Client: Which surface of bacterial thioredoxin does this nanobody cover?

Target: MASAKEISDNEFNDEVLNSDKVVLVDFWAPWCGPCQAMGSILDKVAEYLKEIKFVKVNVDENPEASNTFGVMSIPTLLIFKEGKVADQMIGLQSEDALKKKLSQIK

Starting nanobody: QVQLVESGGGLVRPGGSLRLSCAASGSNLSFVLMGWYRQAPGKQRELVARITSGQRPKYADSVKGRFTISRDNAKNAVYLQMNSLKPEDTAVYYCNAYGVGPGPEDYWGQGTQVTVSS

Co-folded model of the target and the binder:
């Protein structure tokens, strides 16, 4: 089962901003119940969409990216293409909603 | 409100060098990416080089080893040192800055011409 790579603020530039792939970033925290459900759904989607890079950022330990990109609530998913935000999804998302949104990213 | 001003373009012979500069006007600006794109006549605009606020550069394959991007975060400035210039580098070079905030986040300069010709 594929799972999103946990990254720190130190890794964000290389793993997200300079990636050759489209990157989905899952902003989460351990105290966030819906974030756990989102993580499980992302693991399933990652098995089907291997061309997309899935990472997660614990906002309690790594606040810089969430602050920079104005993430106001969790879970929030930001989709990056060529280092720029291409889309966002706020709150818990269904597997179908994720697949649809990601299929629209070229 | 945000203005990007490019300078440093011009006419050079093959093998020559140019240094492009771009500065963003305004205080309290924060850009996660700054960089340079170029557009030759009849072609699409393409990435040349970009650099994150964390000083991590990325280059197009066609310019690796010849061009060096740098930035000064305190001045909101980005620079492109272009060495070993070739005729295929002829293009209008555009400064780009990407920040987050309300409204449009992607800022572009007006462009500076670089011509490499014998």
């Amino acid at each position: 089962m594929a799972s999103a790579k946990e990254i720190s603020d130190n890794e964000f530039n290389d793993e997200v901003l300079n990636s050759d792939k489209v990157v989905l970033v899952d902003f989460w925290a351990p105290w966030c119940g819906p974030c756990q459900a989102m993580g499980s759904i992302l693991d399933k989607v990652a098995e089907y969409l291997k061309e997309i890079k899935f990472v997660k950022v614990n906002v309690d330990e790594n606040p810089e990216a969430s602050n920079t990109f104005g993430v106001m609530s969790i879970p929030t998913l930001l989709i990056f293409k060529e280092g720029k935000v291409a889309d966002q999804m706020i709150g818990l998302q269904s597997e179908d909603a994720l697949k649809k949104k990601l299929s629209q990213i070229k | 409100q945000v203005q990007l001003v490019e300078s440093g373009g011009g006419l050079v012979r093959p093998g020559g060098s140019l240094r492009l500069s771009c500065a963003a006007s305004g205080s309290n600006l924060s850009f996660v990416l700054m960089g340079w794109y170029r557009q030759a006549p009849g072609k699409q605009r393409e990435l040349v080089a970009r650099i994150t606020s964390g000083q991590r550069p990325k280059y197009a394959d066609s310019v690796k080893g010849r061009f060096t991007i740098s930035r000064d975060n305190a001045k909101n400035a980005v620079y492109l040192q272009m060495n070993s210039l070739k005729p295929e580098d002829t293009a209008v070079y555009y400064c780009n800055a990407y920040g987050v905030g309300p409204g449009p986040e992607d800022y572009w300069g007006q462009g500076t011409q670089v011509t490499v010709s014998s």

Consultant: It spans target residues Asn13 to Asp20, helical Thr68 and Phe69, and the loop and strand from Glu82 to Val85. Numbering is sequential along each chain, not by an antibody scheme. All structures and binding outcomes here are computed, not measured.

Client: Does the G54S/Y98L/D106G variant hold the target more tightly?

Consultant: Seemingly not; its predicted grip loosens greatly. In the parent, meaning the best design so far, CDR3 Tyr98 and Asp106 lie against target Lys84, adding a hydrogen bond to the target's Val85 backbone and a salt bridge, respectively. CDR2 Gly54 only grazes target Asn13. The variant has no reliable pose, plausibly because it loses that ring and charge.

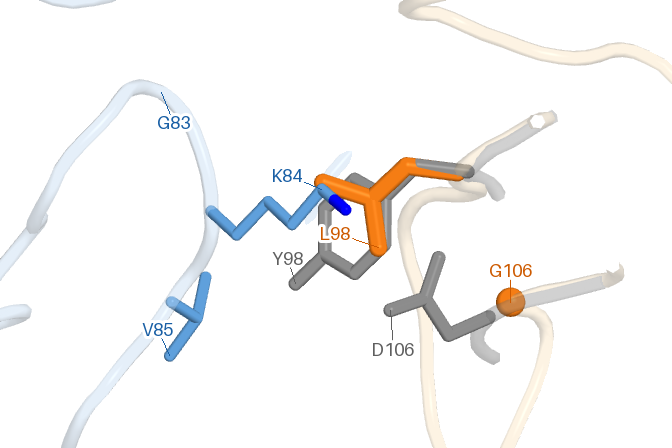
Y98L/D106G overlaid on the parent's pose, with old side chains gray, new ones orange, and target Gly83, Lys84 and Val85 blue. In every panel, a dashed line is a polar contact in that particular model; the description keeps to bonds found in a majority of the models.

Client: Hypothetically, would L33M/R56Y/Y98D make binding worse or better?

Consultant: Much worse, by prediction, with no dependable placement. The parent's CDR1 Leu33 rests on target Gly83, and its CDR2 Arg56 pairs with target Asp14. Tyrosine cannot supply that positive charge, nor aspartate the ring of binder Tyr98, so several losses may combine.

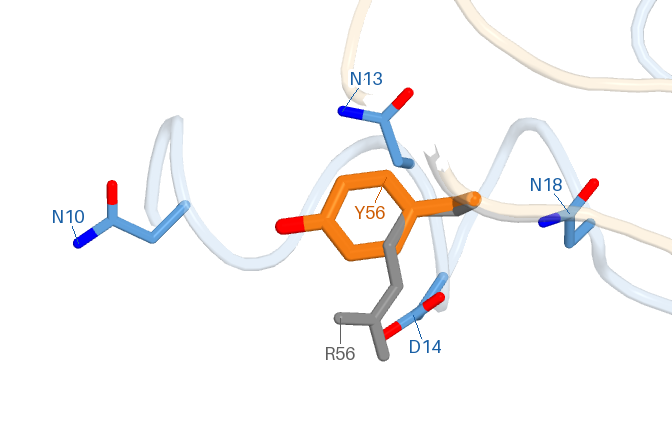
R56Y overlaid on the parent's pose near target Asn13, Asp14 and Asn18.

Client: True or false: N96D/V100T/G101D changes binding very little.

Consultant: False; predicted binding improves, and this becomes the parent. In CDR3, Asp96 turns a hydrogen bond with target Lys84 into a salt bridge. Thr100 keeps valine's contact with target Phe69, while its hydroxyl bonds to the target's Thr68 backbone. Binder position 101 makes no lasting contact either way. Both new bonds plausibly help, but neither is isolated.

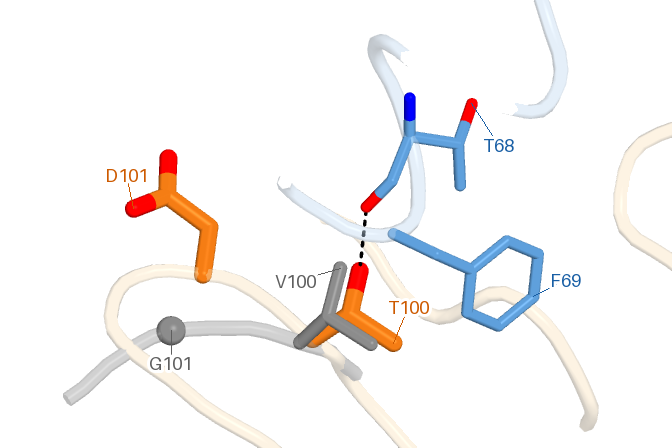
V100T/G101D with target Thr68 and Phe69.

Client: Is R50Q/P104R a gain, a loss or neutral for binding?

Consultant: A large predicted loss. CDR2 Arg50 bonds to the backbone of target Leu17 and Glu82, which glutamine here hardly reaches. CDR3 Arg104, unlike proline, engages target Phe69 and Val85, and some packing is added elsewhere, but binder Lys58 and Thr100 lose bonds to the target backbone. The losses apparently outweigh the additions.

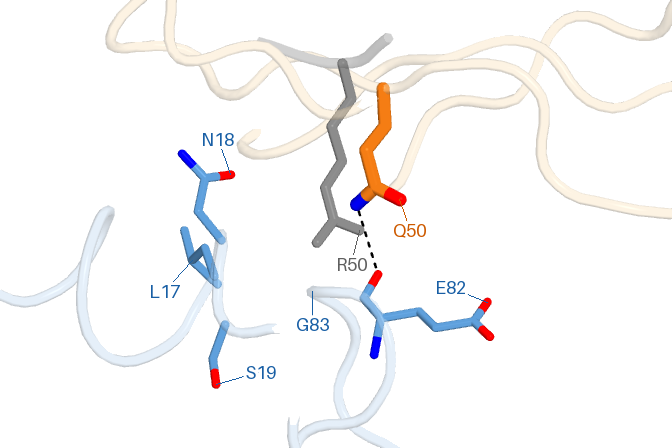
R50Q with target Leu17, Asn18 and Glu82.

Client: Does L33M/R50Q/P104R hold on more tightly?

Consultant: Seemingly not; its modelled grip is far looser. This repeats the previous pair and puts flexible methionine where binder Leu33 meets target Gly83. No trustworthy pose emerges, so methionine's own effect is unclear.

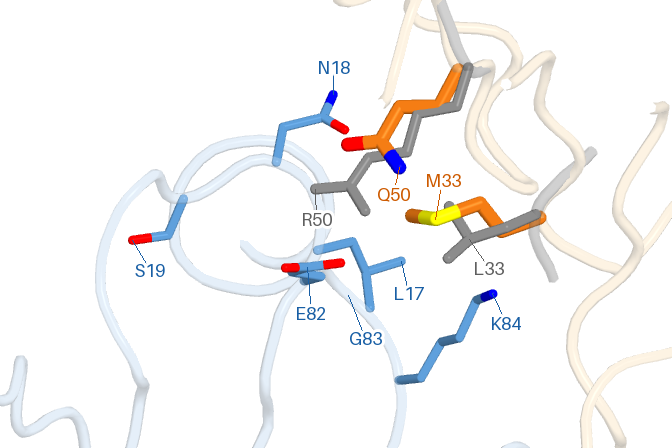
L33M/R50Q overlaid on the parent's pose near target Leu17, Glu82 and Gly83.

Client: Would R50Q/G54S make binding worse or better?

Consultant: Better, by prediction, and both substitutions carry forward. Binder Gln50 gives up arginine's contacts with target Glu82 but bonds to the target's Leu17 backbone and Asn18, while framework Tyr37 picks up Glu82. Binder Val32 loses packing, and binder Lys58 its bond to the target's Asn18 backbone. Binder Ser54, like glycine, only brushes target Asn13, so its contacts don't explain why glutamine fares better in this company.

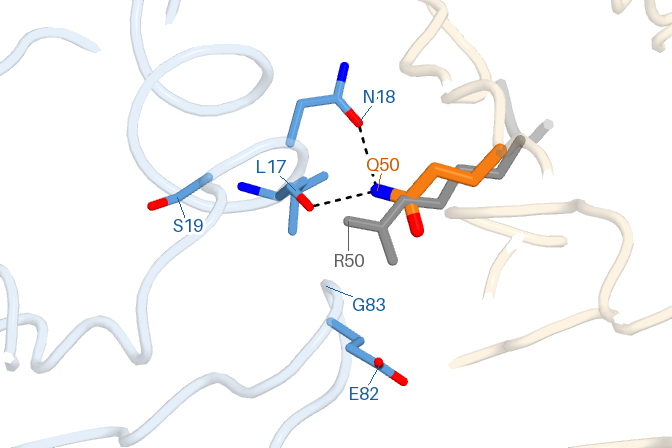
R50Q with target Leu17, Asn18 and Glu82.

Client: True or false: L33F/P57L/D106P changes binding very little.

Consultant: False; predicted binding deteriorates sharply, leaving no settled pose. CDR2 Pro57 scarcely meets target Asn18, though it may shape its loop. Phenylalanine may crowd target Gly83, and proline at binder position 106 cannot keep the salt bridge to target Lys84.

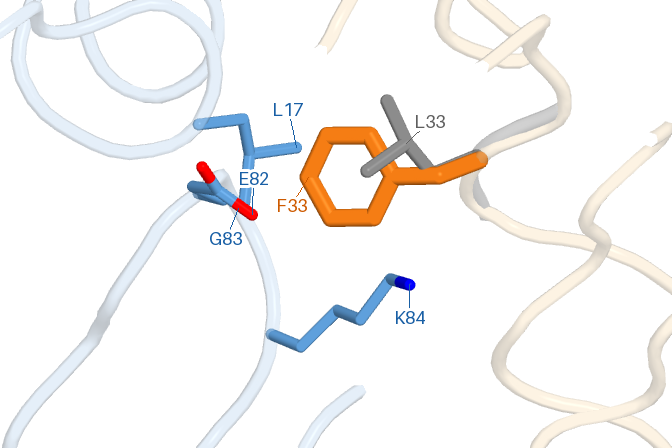
L33F overlaid on the parent's pose near target Glu82, Gly83 and Lys84.

Client: Label K58N/Y98D as gain, loss or neutral.

Consultant: A large computed loss, with uncertain placement. The parent's CDR2 Lys58 touches target Asn18, bonds to the Ser19 backbone and pairs with Asp20. Asparagine lacks that reach and charge, while aspartate removes the ring lying against target Lys84. Either could be responsible.

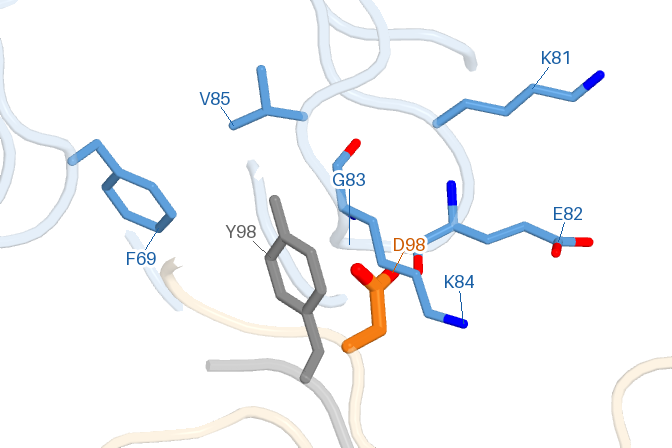
Y98D overlaid on the parent's pose near target Lys84 and Val85.

Client: Does N28T/Q55N/P104R hold the target more tightly?

Consultant: Seemingly yes; predicted binding improves, making this the parent. Where proline made no lasting contact, binder Arg104 reaches across target Val85 and hydrogen-bonds to Gln88 and the Phe69 backbone. Positions 28 in CDR1 and 55 in CDR2 have no steady contact before or after, so arginine is the likeliest contributor, though it is not changed alone.

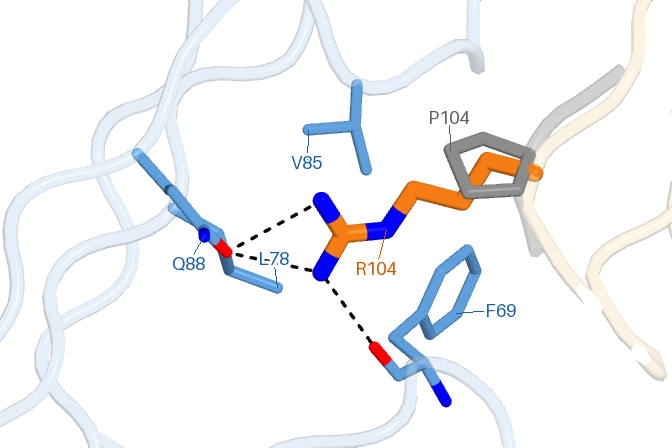
P104R with target Phe69, Val85 and Gln88.

Client: Hypothetically, would V32F/Q50S/S54Y bind worse or better?

Consultant: Far worse, as modelled, and without a credible pose. CDR1 Val32 sits against target Phe69, and binder Ser54 skims target Asn13; aromatic rings may not fit there. Serine may also be too short for binder Gln50's bonds to target Leu17 and Asn18.

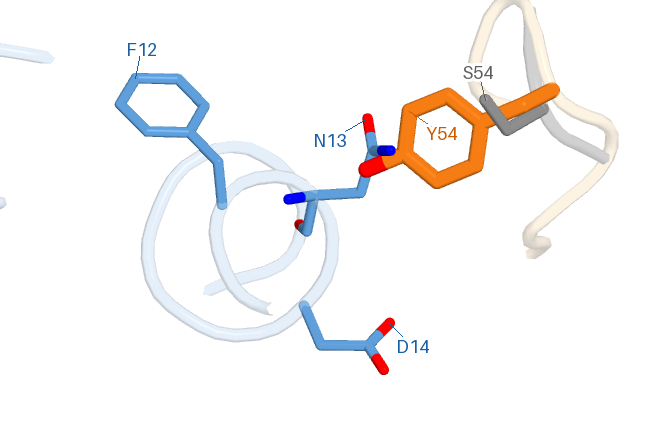
S54Y overlaid on the parent's pose near target Phe12, Asn13 and Asp14.

Client: True or false: D96L/R104S/D106Y makes little difference.

Consultant: False; predicted binding falls steeply, and the pose is unresolved. Both binder aspartates that pair with target Lys84 become uncharged, and serine lacks arginine's reach toward target Gln88. That probably strips CDR3 of much of its hold.

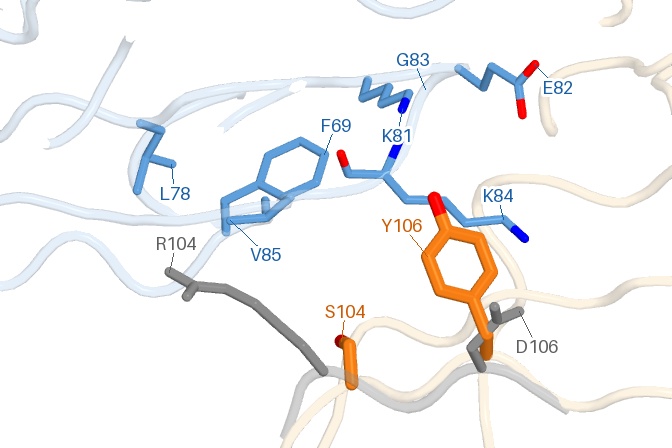
R104S/D106Y overlaid on the parent's pose near target Phe69, Lys84 and Val85.

Client: Gain, loss or neutral for L33W/K58R/R104L?

Consultant: A large predicted loss, with no reliable new contacts to inspect. Tryptophan may be too bulky against target Gly83, and leucine's side chain cannot make binder Arg104's hydrogen bonds. K58R keeps the charge facing target Asp20 but alters its shape.

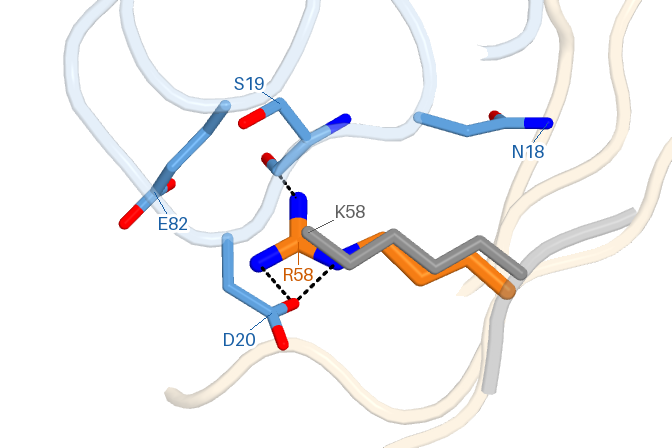
K58R with target Asn18, Ser19 and Asp20.

Client: Does D96E/T100A/R104P grip more tightly?

Consultant: Seemingly not; the computed grip is far weaker, with no convincing pose. Glutamate keeps the charge facing target Lys84 but lengthens the side chain, alanine drops the hydroxyl that bonds to target Thr68, and proline lacks arginine's donors. The missing hydrogen bonds may add up.

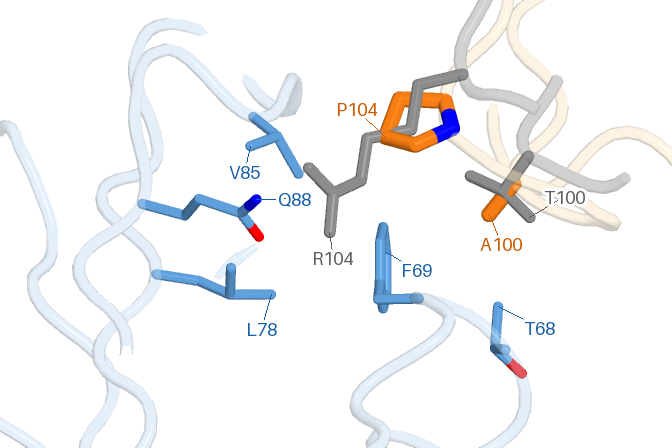
T100A/R104P with target Thr68, Phe69, Val85 and Gln88.

Client: Would Q50R/R104F make binding worse or better?

Consultant: Worse, by prediction. Binder Arg50 regains the target's Glu82 backbone, but the bonds from binder Gln50, Tyr37 and Lys58 to target Asn18, Glu82 and Ser19, respectively, disappear. Binder Phe104 still lies against target Phe69 and Val85, without arginine's hydrogen bonds. Packing apparently does not make up for these polar losses.

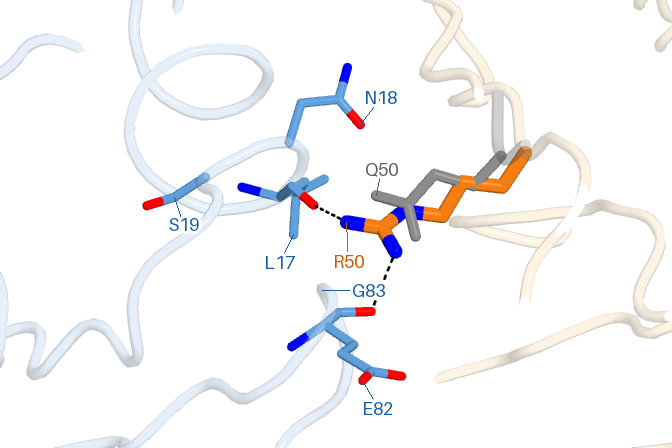
Q50R with target Leu17, Asn18 and Glu82.

Client: True or false: Q50R/S54G/R104P changes binding very little.

Consultant: False; modelled binding deteriorates greatly. Binder Arg50 again reaches target Glu82 while binder Tyr37 loses it, and binder Gly54 still just grazes target Asn13. Binder Pro104 loses even the packing that phenylalanine retains, which may explain the larger drop.

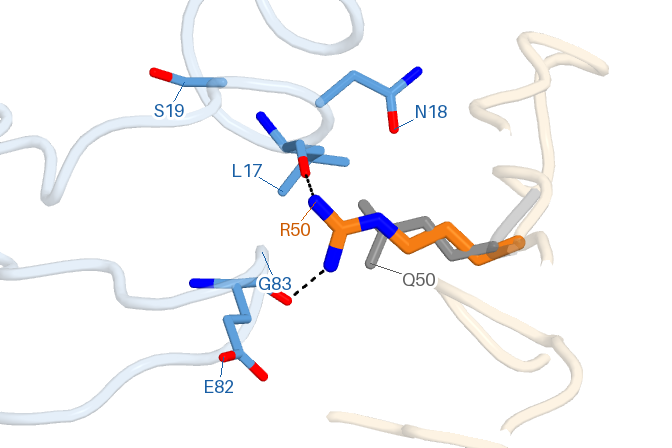
Q50R with target Leu17, Asn18 and Glu82.

Client: How would you label L33N/K58R: gain, loss or neutral?

Consultant: A large predicted loss, with no secure placement. Polar asparagine may cover target Gly83 poorly compared with leucine, and arginine may not reproduce lysine's fit along target Asn18 to Asp20. The two effects cannot be separated.

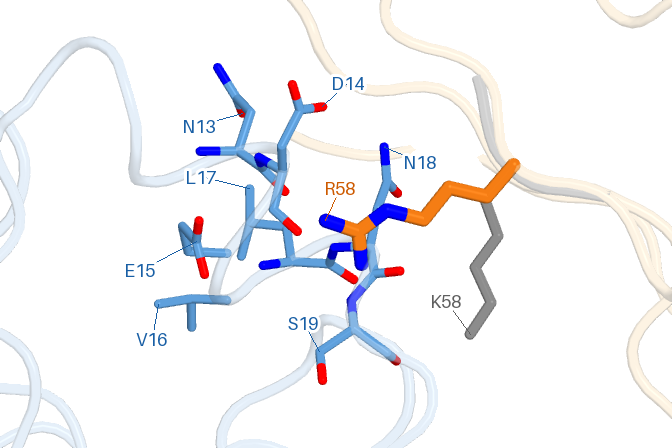
K58R overlaid on the parent's pose near target Leu17, Asn18 and Ser19.

Client: Does R56I/R104D hold on more tightly?

Consultant: Seemingly not; its expected grip loosens drastically, and its position is uncertain. Isoleucine cannot form binder Arg56's salt bridge with target Asp14, and aspartate cannot donate binder Arg104's bond to the target's Phe69 backbone. Both sides of the interface probably suffer.

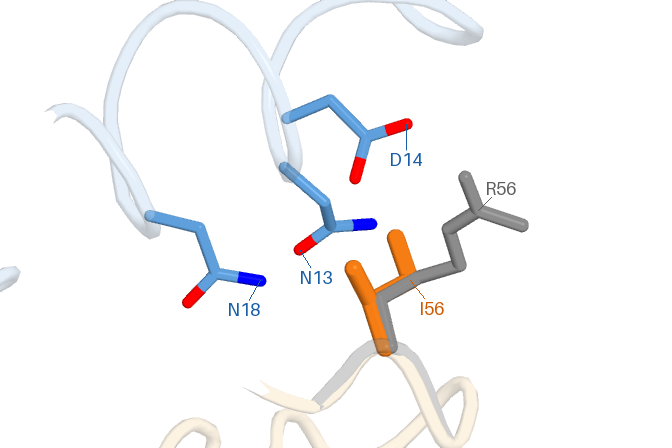
R56I overlaid on the parent's pose near target Asn13, Asp14 and Asn18.

Client: Hypothetically, would L33Q/T52Y/Y98F bind worse or better?

Consultant: Much worse, by prediction, with no clear pose. CDR2 Thr52 nestles against target Asn13 and Leu17, where tyrosine may be too large. Glutamine brings polarity to the contact with target Gly83, and phenylalanine lacks the hydroxyl that bonds to the target's Val85 backbone.

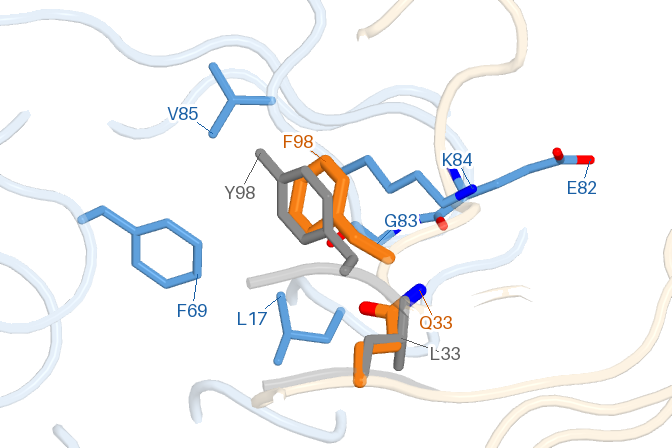
L33Q/Y98F overlaid on the parent's pose near target Gly83, Lys84 and Val85.

Client: True or false: T52Q/D96W/R104K changes binding very little.

Consultant: False; computed binding deteriorates severely, and no pose is dependable. Glutamine may crowd target Asn13 and Leu17, and tryptophan removes a charged partner of target Lys84. Lysine stays positive but may not bridge target Phe69 and Gln88 as arginine does.

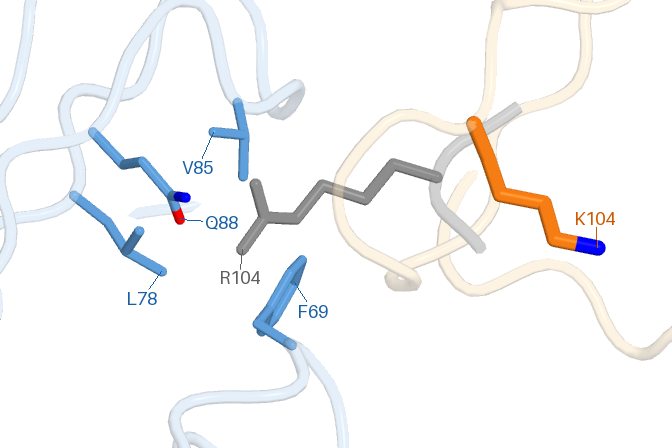
R104K overlaid on the parent's pose near target Phe69, Val85 and Gln88.

Client: Which design is best overall?

Consultant: The one carrying N28T/R50Q/G54S/Q55N/N96D/V100T/G101D/P104R. It is predicted to bind far better than the start, with a confidently modelled interface.

Final nanobody: QVQLVESGGGLVRPGGSLRLSCAASGSTLSFVLMGWYRQAPGKQRELVAQITSSNRPKYADSVKGRFTISRDNAKNAVYLQMNSLKPEDTAVYYCDAYGTDPGREDYWGQGTQVTVSS

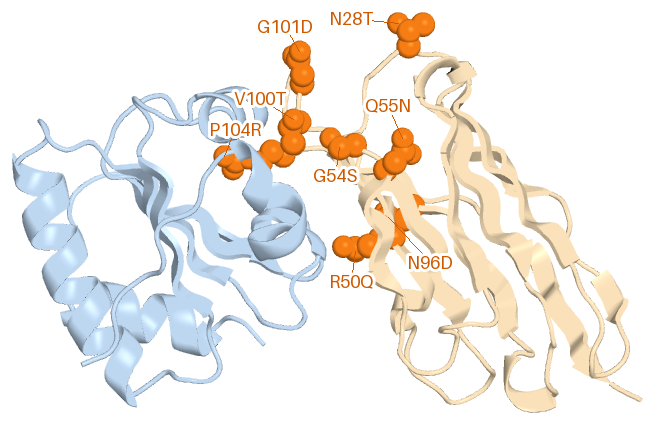
The whole final complex, with the target pale blue, the binder pale orange and side chains that differ from the start as orange spheres.

Client: What does this target want from a binder?

Consultant: The predictions favor surrounding target Lys84 with binder aspartates at 96 and 106 and a tyrosine at 98. They favor positive partners for the target's acids: binder Arg56 for Asp14 and binder Lys58 for Asp20. They also favor hydrogen-bond donors for exposed target backbone, namely binder Gln50, Tyr98, Thr100 and Arg104, and modest side chains for packing, namely binder Val32, Leu33 and Thr52.

Context matters, since binder Gln50 and Arg104 fare badly together in an earlier parent yet both belong to the best design. Substitutions always come in groups, so advice on single positions is inference. On that footing, the predictions argue against bulky rings at binder positions 32, 33 and 52, polar replacements for its Leu33, and removing its salt bridges or the donors at 98, 100 and 104.